A lone isoleucine, wedged among arginines in a loop, was the most distinctive residue of this site on a DUF433 domain-containing protein from Planctomycetia. The binder was a nanobody, numbered here sequentially along its chain. All structures and changes in binding came from computation, not experiment.

Target sequence: MPTKTETQYHHLEPRPGSNYRQLFLKGRRIRAAVVDEAIHGPDPFTPEEFASEYQVPLEAVREALEYVAQNRPLIEQERDHEAARLRARGLGGPTQG

Starting nanobody: QVQLQESGGGLVQPGGSLRLSCTASESISNIYIMGWYRQISGKERELVARIESEESDGDYSDSVKGRFTITRDNTKNTVYLQMNSLKRGDTAVYYCNAFARSGGGFYRIWGQGTQVTVSS

Structure prediction before any mutation:
Amino acid sequence: MPTKTETQYHHLEPRPGSNYRQLFLKGRRIRAAVVDEAIHGPDPFTPEEFASEYQVPLEAVREALEYVAQNRPLIEQERDHEAARLRARGLGGPTQG
Amino acid sequence: QVQLQESGGGLVQPGGSLRLSCTASESISNIYIMGWYRQISGKERELVARIESEESDGDYSDSVKGRFTITRDNTKNTVYLQMNSLKRGDTAVYYCNAFARSGGGFYRIWGQGTQVTVSS
Repeated sequence: MPTKTETQYHHLEPRPGSNYRQLFLKGRRIRAAVVDEAIHGPDPFTPEEFASEYQVPLEAVREALEYVAQNRPLIEQERDHEAARLRARGLGGPTQG
Repeated sequence: QVQLQESGGGLVQPGGSLRLSCTASESISNIYIMGWYRQISGKERELVARIESEESDGDYSDSVKGRFTITRDNTKNTVYLQMNSLKRGDTAVYYCNAFARSGGGFYRIWGQGTQVTVSS
């Protein structure tokens, strides 16, 4: 595993009990990938709107965007795992049937 | 279009409890964040509580910590707000909010609001 830990992110933190290995906004239960999707999606927040609405420093939003850019494989893997779990939930369990 | 259906508001005495519910009007493949905001008369809408998909714990504003609990049923696209130890200062219109994927994009979706009045 490539070592990209021990970065100087002041506004991000891990959540050991979470289903996600990616970092979250410090003091909030919002993972970095959600910040990225909110800003780069088809109905985008500006970074300032996100920071205001979710009550975090603007620098936290900027760190989350940088983190996602530098950790794209992990972010995509966890997005795929989430999508698979949601499909299984919609069928009341495993899709094998 | 996805719409949020709120319920559970009403009149309650100080110290009482209410439980709000909010359900998406149609299936959403992924709801990343659901939560509650409120608008106290004469003030801007403010965050009350929020919960991300697959998290068991929510985020709370300082004014409601320890009194309000947000929970989420991902199988029903529903979020609940249990409000205990209600105070007159909790009187407000409470709005459900979702940040959700629908079709090919993410959308910010607001409910119509439900009135909570704490008065004797």

Each step mutated the parent, meaning the best design so far. The starting design had no reliably modelled position on the target.

The first step was G58F in CDR2, and in a word its predicted effect was neutral. Neither version docked convincingly, so there were no contacts to interpret, and glycine stayed.

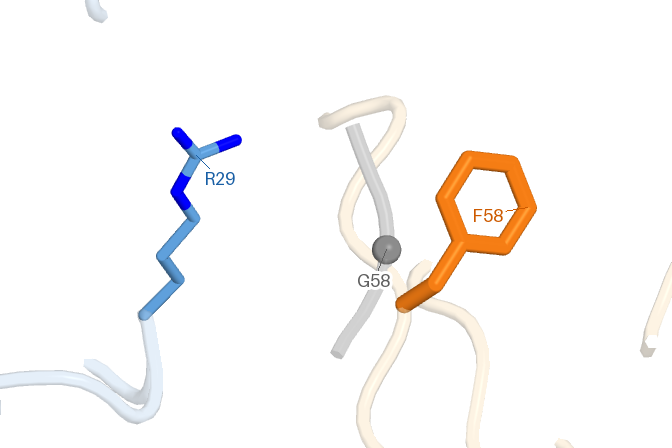
G58F near target R29, with the old side chain in gray, the new one in orange and target residues in blue. Throughout, dashed lines are the polar contacts of just the one model drawn; some don't hold up in repeat predictions, and the text doesn't count them.

With I33K in place in CDR1, predicted binding was weaker than for the parent. Burying a charge where a hydrophobic group had been can be costly, but without a dependable pose that remained a guess. Isoleucine was kept.

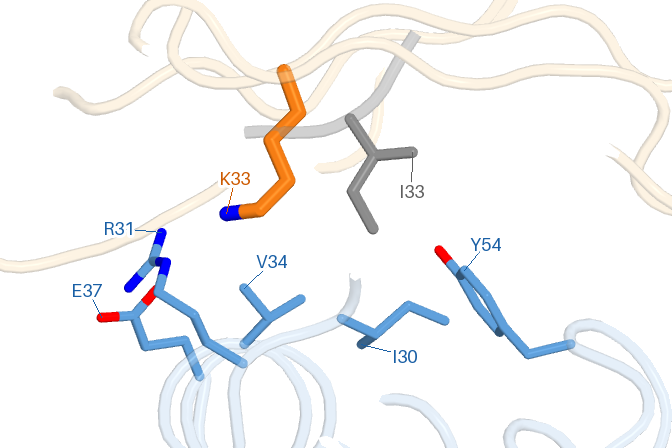
I33K with target I30, V34 and Y54.

The F99I variant, mutated in CDR3, was predicted to bind worse and was dropped. The pose was still unsettled, so contacts could not explain why.

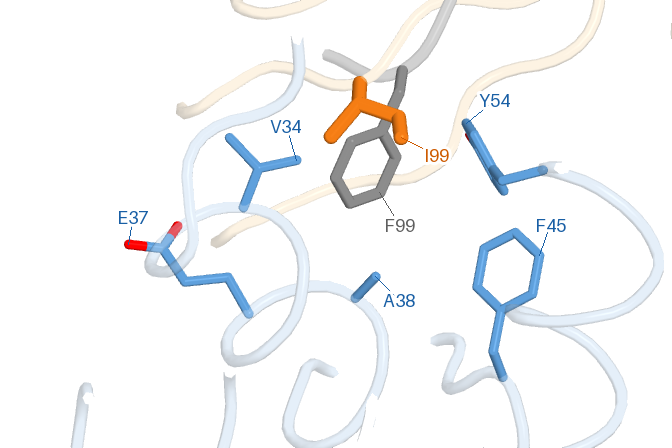
F99I with target A38, F45 and Y54.

The D57E variant was expected to keep its affinity. Lengthening this CDR2 acid brought no clear docking, and the parent was unchanged.

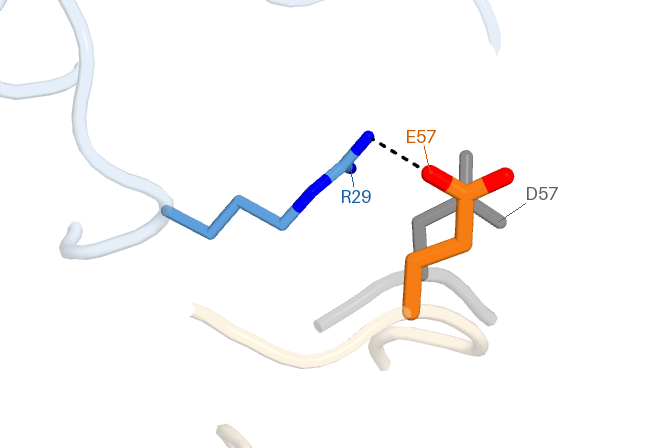
D57E beside target R29.

F99L raised predicted affinity and became the parent. A credible pose emerged, with L99 resting against target F45. Since isoleucine had done worse here, shape probably mattered as well as hydrophobicity: leucine branches farther from the backbone and may have fitted where its isomer and the larger ring did not.

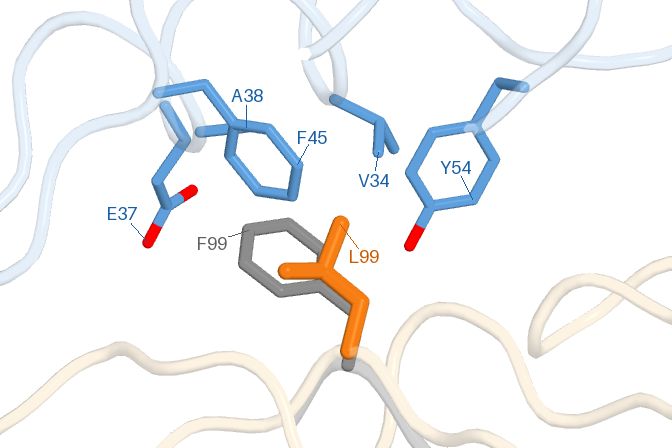
F99L with target A38, F45 and Y54.

Following E54I in CDR2, the binder was predicted to hold about as tightly as the parent. Isoleucine kept the glutamate's contact with target Y20 but gave up its salt bridge to target R85. Elsewhere, binder E52 gained contact with target R29, while binder E55 lost a salt bridge to target R15 and binder Y37 lost a hydrogen bond to the backbone of target E53. The mutation was not adopted.

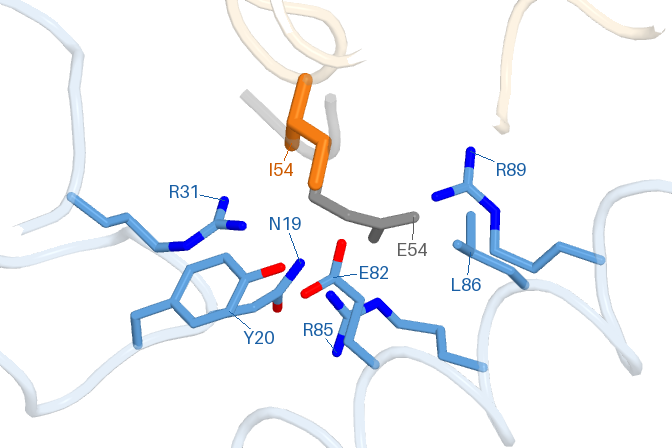
E54I with target Y20 and R85.

The computed verdict on D57N was neutral. The aspartate had formed a salt bridge with target R29, which asparagine only grazed. That ion pair apparently contributed little, as is common where water competes for the charges. D57 stayed.

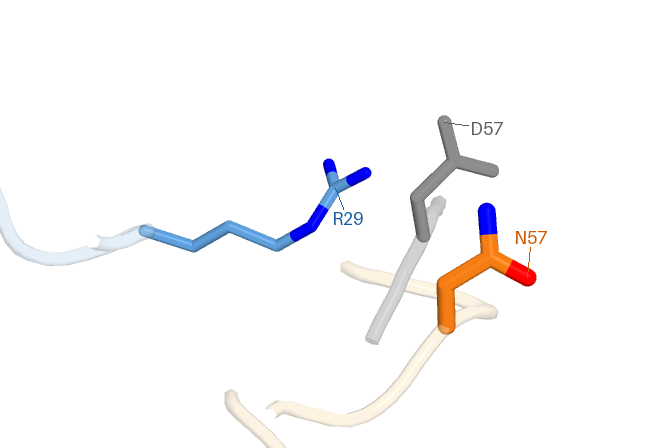
D57N beside target R29.

With E54Q in place, modelled binding was about the same as the parent's. Glutamine lost the bridge to target R85 and merely brushed target N19 and Y20. Together with E54I, this suggested that the charge at binder position 54 was dispensable, though removing it earned nothing.

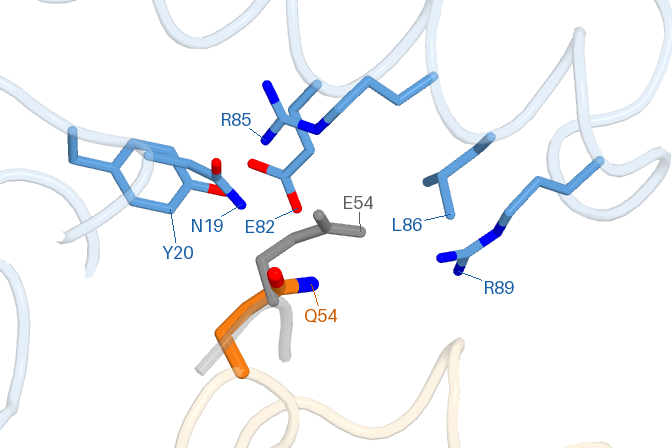
E54Q with target N19, Y20 and R85.

The R101T variant, mutated in CDR3, was predicted to bind worse. Arginine had formed a salt bridge with target E37, despite lying near the like charge of target R79. With short, neutral threonine the pose became uncertain, suggesting that this ion pair helped to place the binder. R101 was retained.

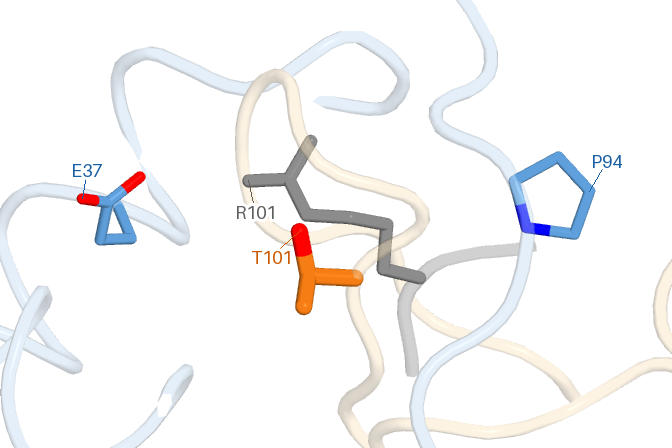
R101T with target E37 and P94.

The G105A variant lost predicted affinity and was set aside. This CDR3 glycine had only skimmed target P42, yet adding a methyl group left no trustworthy pose. So light a contact explained little; perhaps space was tight, or the loop needed a backbone shape that glycine adopts more easily.

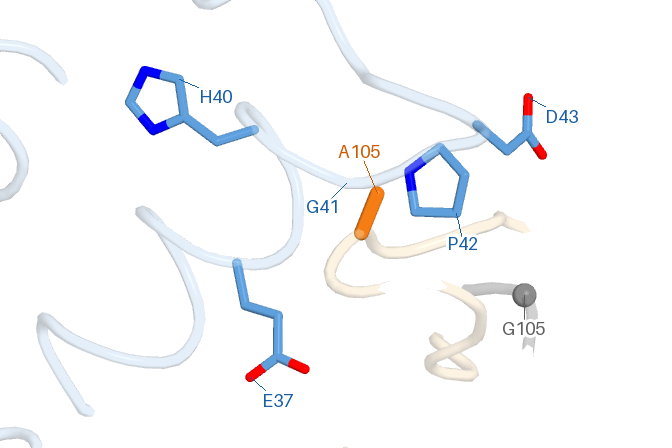
G105A, laid onto the parent's pose, with target G41, P42 and D43.

E52F in CDR2 increased computed affinity and was carried forward. It traded a salt bridge with target R31 for packing against target R28 and I30. The ring probably suited this loop because arginines offer long hydrocarbon stems as well as charge, making a nonpolar surface with the isoleucine. Other contacts moved too. Binder N30 gained a hydrogen bond to target E82, binder Y37 switched its bond from the backbone of target E53 to the side chain, and binder R50 moved its bond from the backbone of target Y54 to that of E53. Binder E54 lost its bridge to target R85.

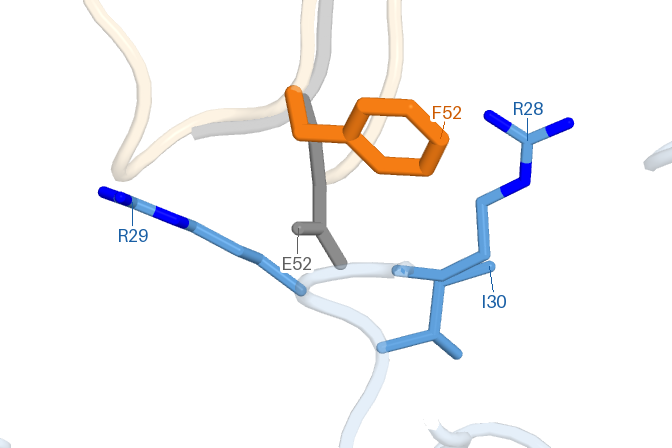
E52F with target R28, R29 and I30, the old binder laid onto the new pose.

Following S53D, also in CDR2, the binder was predicted to hold far more tightly, and it became the parent. Serine had made no lasting contact, whereas aspartate formed a salt bridge with target R31. The likely lesson was a division of labor, with position 53 supplying the acid that position 52 had surrendered for packing. Binder L99 also reached target A38, and binder R50 no longer lay near the like charge of target R28, although binder Y37 lost its packing against target E53.

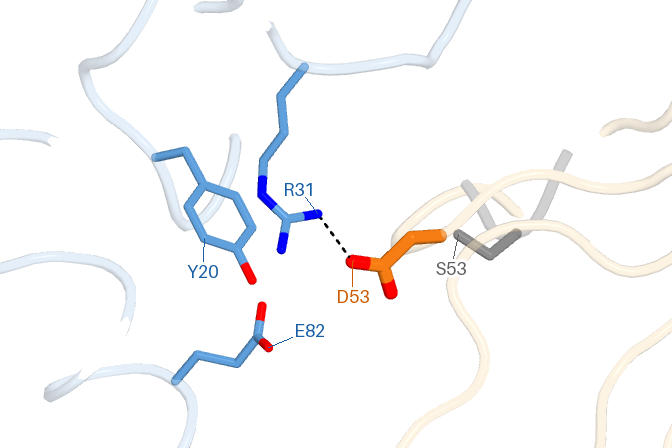
S53D with target Y20, R31 and E82.

The predicted result of R108H in CDR3 was much worse. Arginine had formed salt bridges with target D43 and E49 and a hydrogen bond to the backbone of target P44. Histidine kept only the contacts that needed no charge: a hydrogen bond from its own backbone to D43 and packing against target F45. Binder R50 also lost its salt bridge and hydrogen bond to target E53. Shorter and mostly uncharged, histidine seemed a poor match for this acidic patch, and R108 stayed.

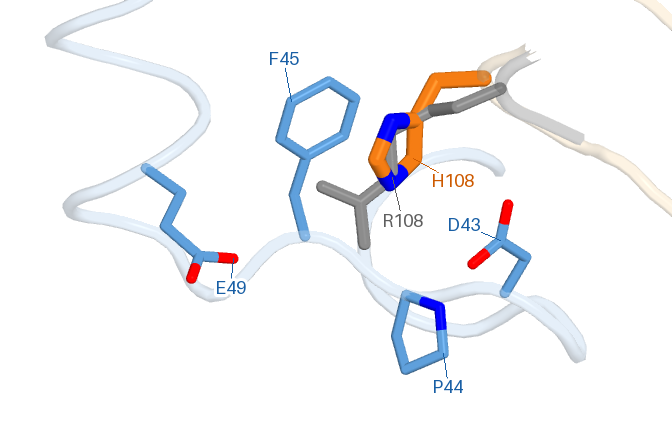
R108H with target D43, P44, F45 and E49.

With F52R in place, predicted binding was far weaker than for the parent. The phenylalanine had by then settled against target R29 and I30, while the arginine variant found no convincing pose. Lost packing and repulsion from the target's own arginines were plausible causes. F52 was kept.

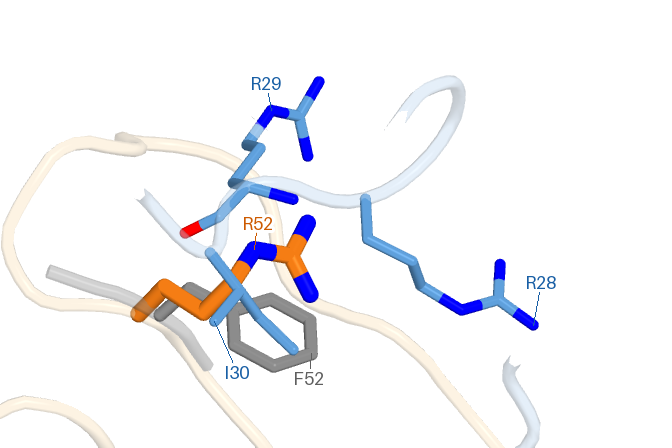
F52R, laid onto the parent's pose, with target R28, R29 and I30.

The Y32D variant, mutated in CDR1, was predicted to bind much worse and was discarded. Tyrosine had lain against target R31, V34 and E82 and formed a hydrogen bond with E82. Aspartate still touched V34 and gained a salt bridge with R31, but put a negative charge beside E82. Binder R101 came near the like charge of R31, binder N30 lost contact with target L86, and binder L99 lost target A38. The new ion pair apparently could not repay the missing ring and added repulsion.

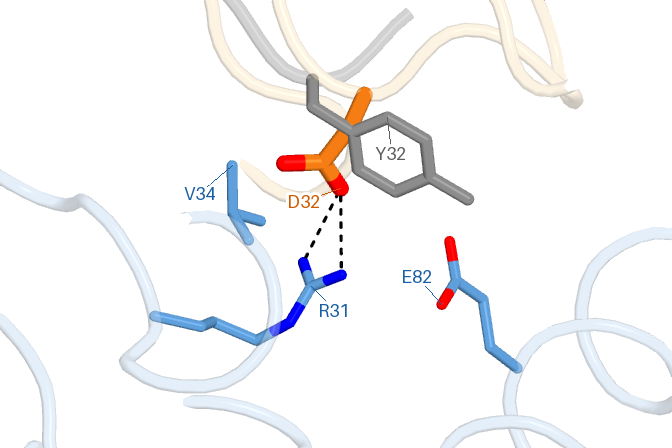
Y32D with target R31, V34 and E82.

The F52E variant lost a great deal of predicted affinity and was rejected. The restored glutamate hardly touched target R29, I30 and R31, and the pose shifted. Binder R50 lost its bridge to target E53 and binder L99 left target A38, though binder Y37 regained packing against E53. Glutamate did not recover its old bridge to R31, perhaps because binder D53 was now next door. With both charges faring badly, nonpolar packing seemed to be this position's job.

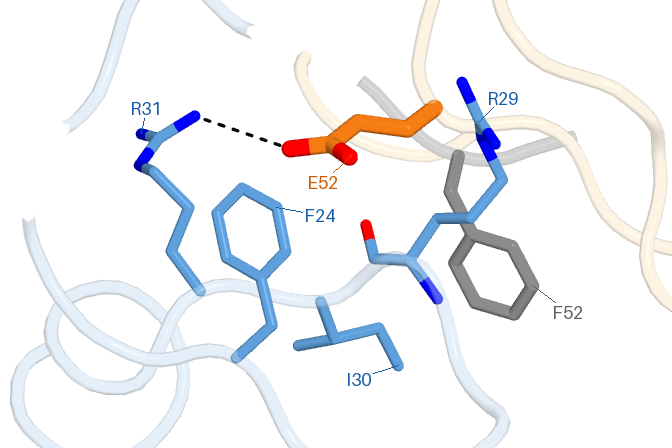
F52E with target F24, R29, I30 and R31.

N30R in CDR1, made together with G103S and F106L in CDR3, raised predicted affinity, and all three were kept. Binder position 30 exchanged contact with target L86 for a salt bridge to target E82, at the price of nearing the positive target R31. Position 103 made no persistent contact before or after. Leucine at 106 still rested on target E37 and A38 but no longer reached V34. Meanwhile binder E55 gained packing and a salt bridge with target R28 and a hydrogen bond to the backbone of target R29. Binder Y32 lost packing against target R31 and E82, and binder L99 lost target A38. No variant separated the mutations, so none could be credited alone.

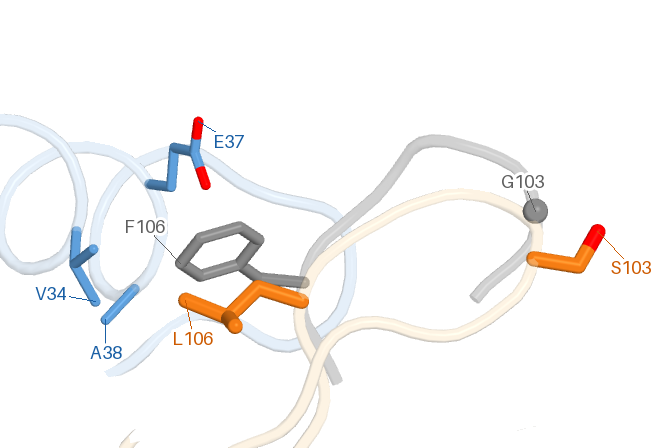
F106L and G103S with target V34, E37 and A38.

This design was the best overall, with a well-defined modelled interface and far stronger predicted binding than the start. It carried N30R, E52F, S53D, F99L, G103S and F106L.

Final nanobody: QVQLQESGGGLVQPGGSLRLSCTASESISRIYIMGWYRQISGKERELVARIFDEESDGDYSDSVKGRFTITRDNTKNTVYLQMNSLKRGDTAVYYCNALARSSGGLYRIWGQGTQVTVSS

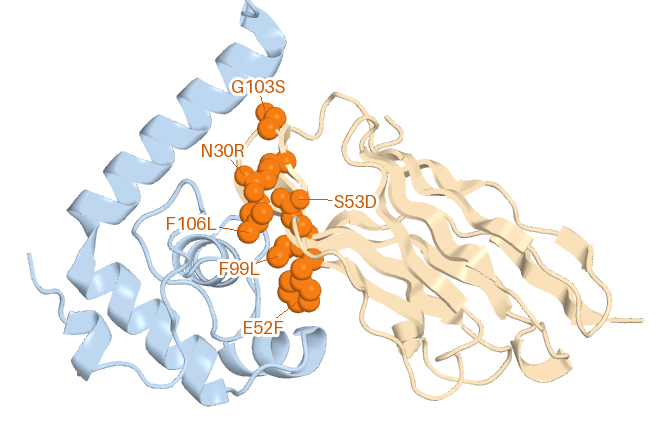
The whole final complex, with the target in pale blue, the binder in pale orange and side chains that differ from the start as orange spheres.

Against the target's arginine-rich loop, the predictions favored an aromatic ring at binder position 52, packed on target R28 and I30, with acids nearby. Binder E55 and D59 paired with R28 in the final model, though neither was tested. Aspartate at 53 brought a large predicted gain, but its bridge to target R31 was not evident in the final model, leaving its role there uncertain.

Toward the target's acids, the predictions favored long, positive side chains: binder R108 for target D43 and binder R101 for target E37. Binder R50 paired with target E53 and binder R30 with target E82, although neither was tested alone. Between the charged patches they favored isoleucine at 33 and leucine at 99, both finally resting on target Y54, and tyrosine at 32, packed on target V34 and hydrogen-bonded to E82.

The predictions argued against either charge at binder position 52, an acid at 32, lysine at 33, isoleucine at 99, short neutral replacements for R101 or R108, and even a methyl group at 105. Positions 54 and 57 appeared tolerant when tested, so a salt bridge in a model was not enough to mark a residue as important.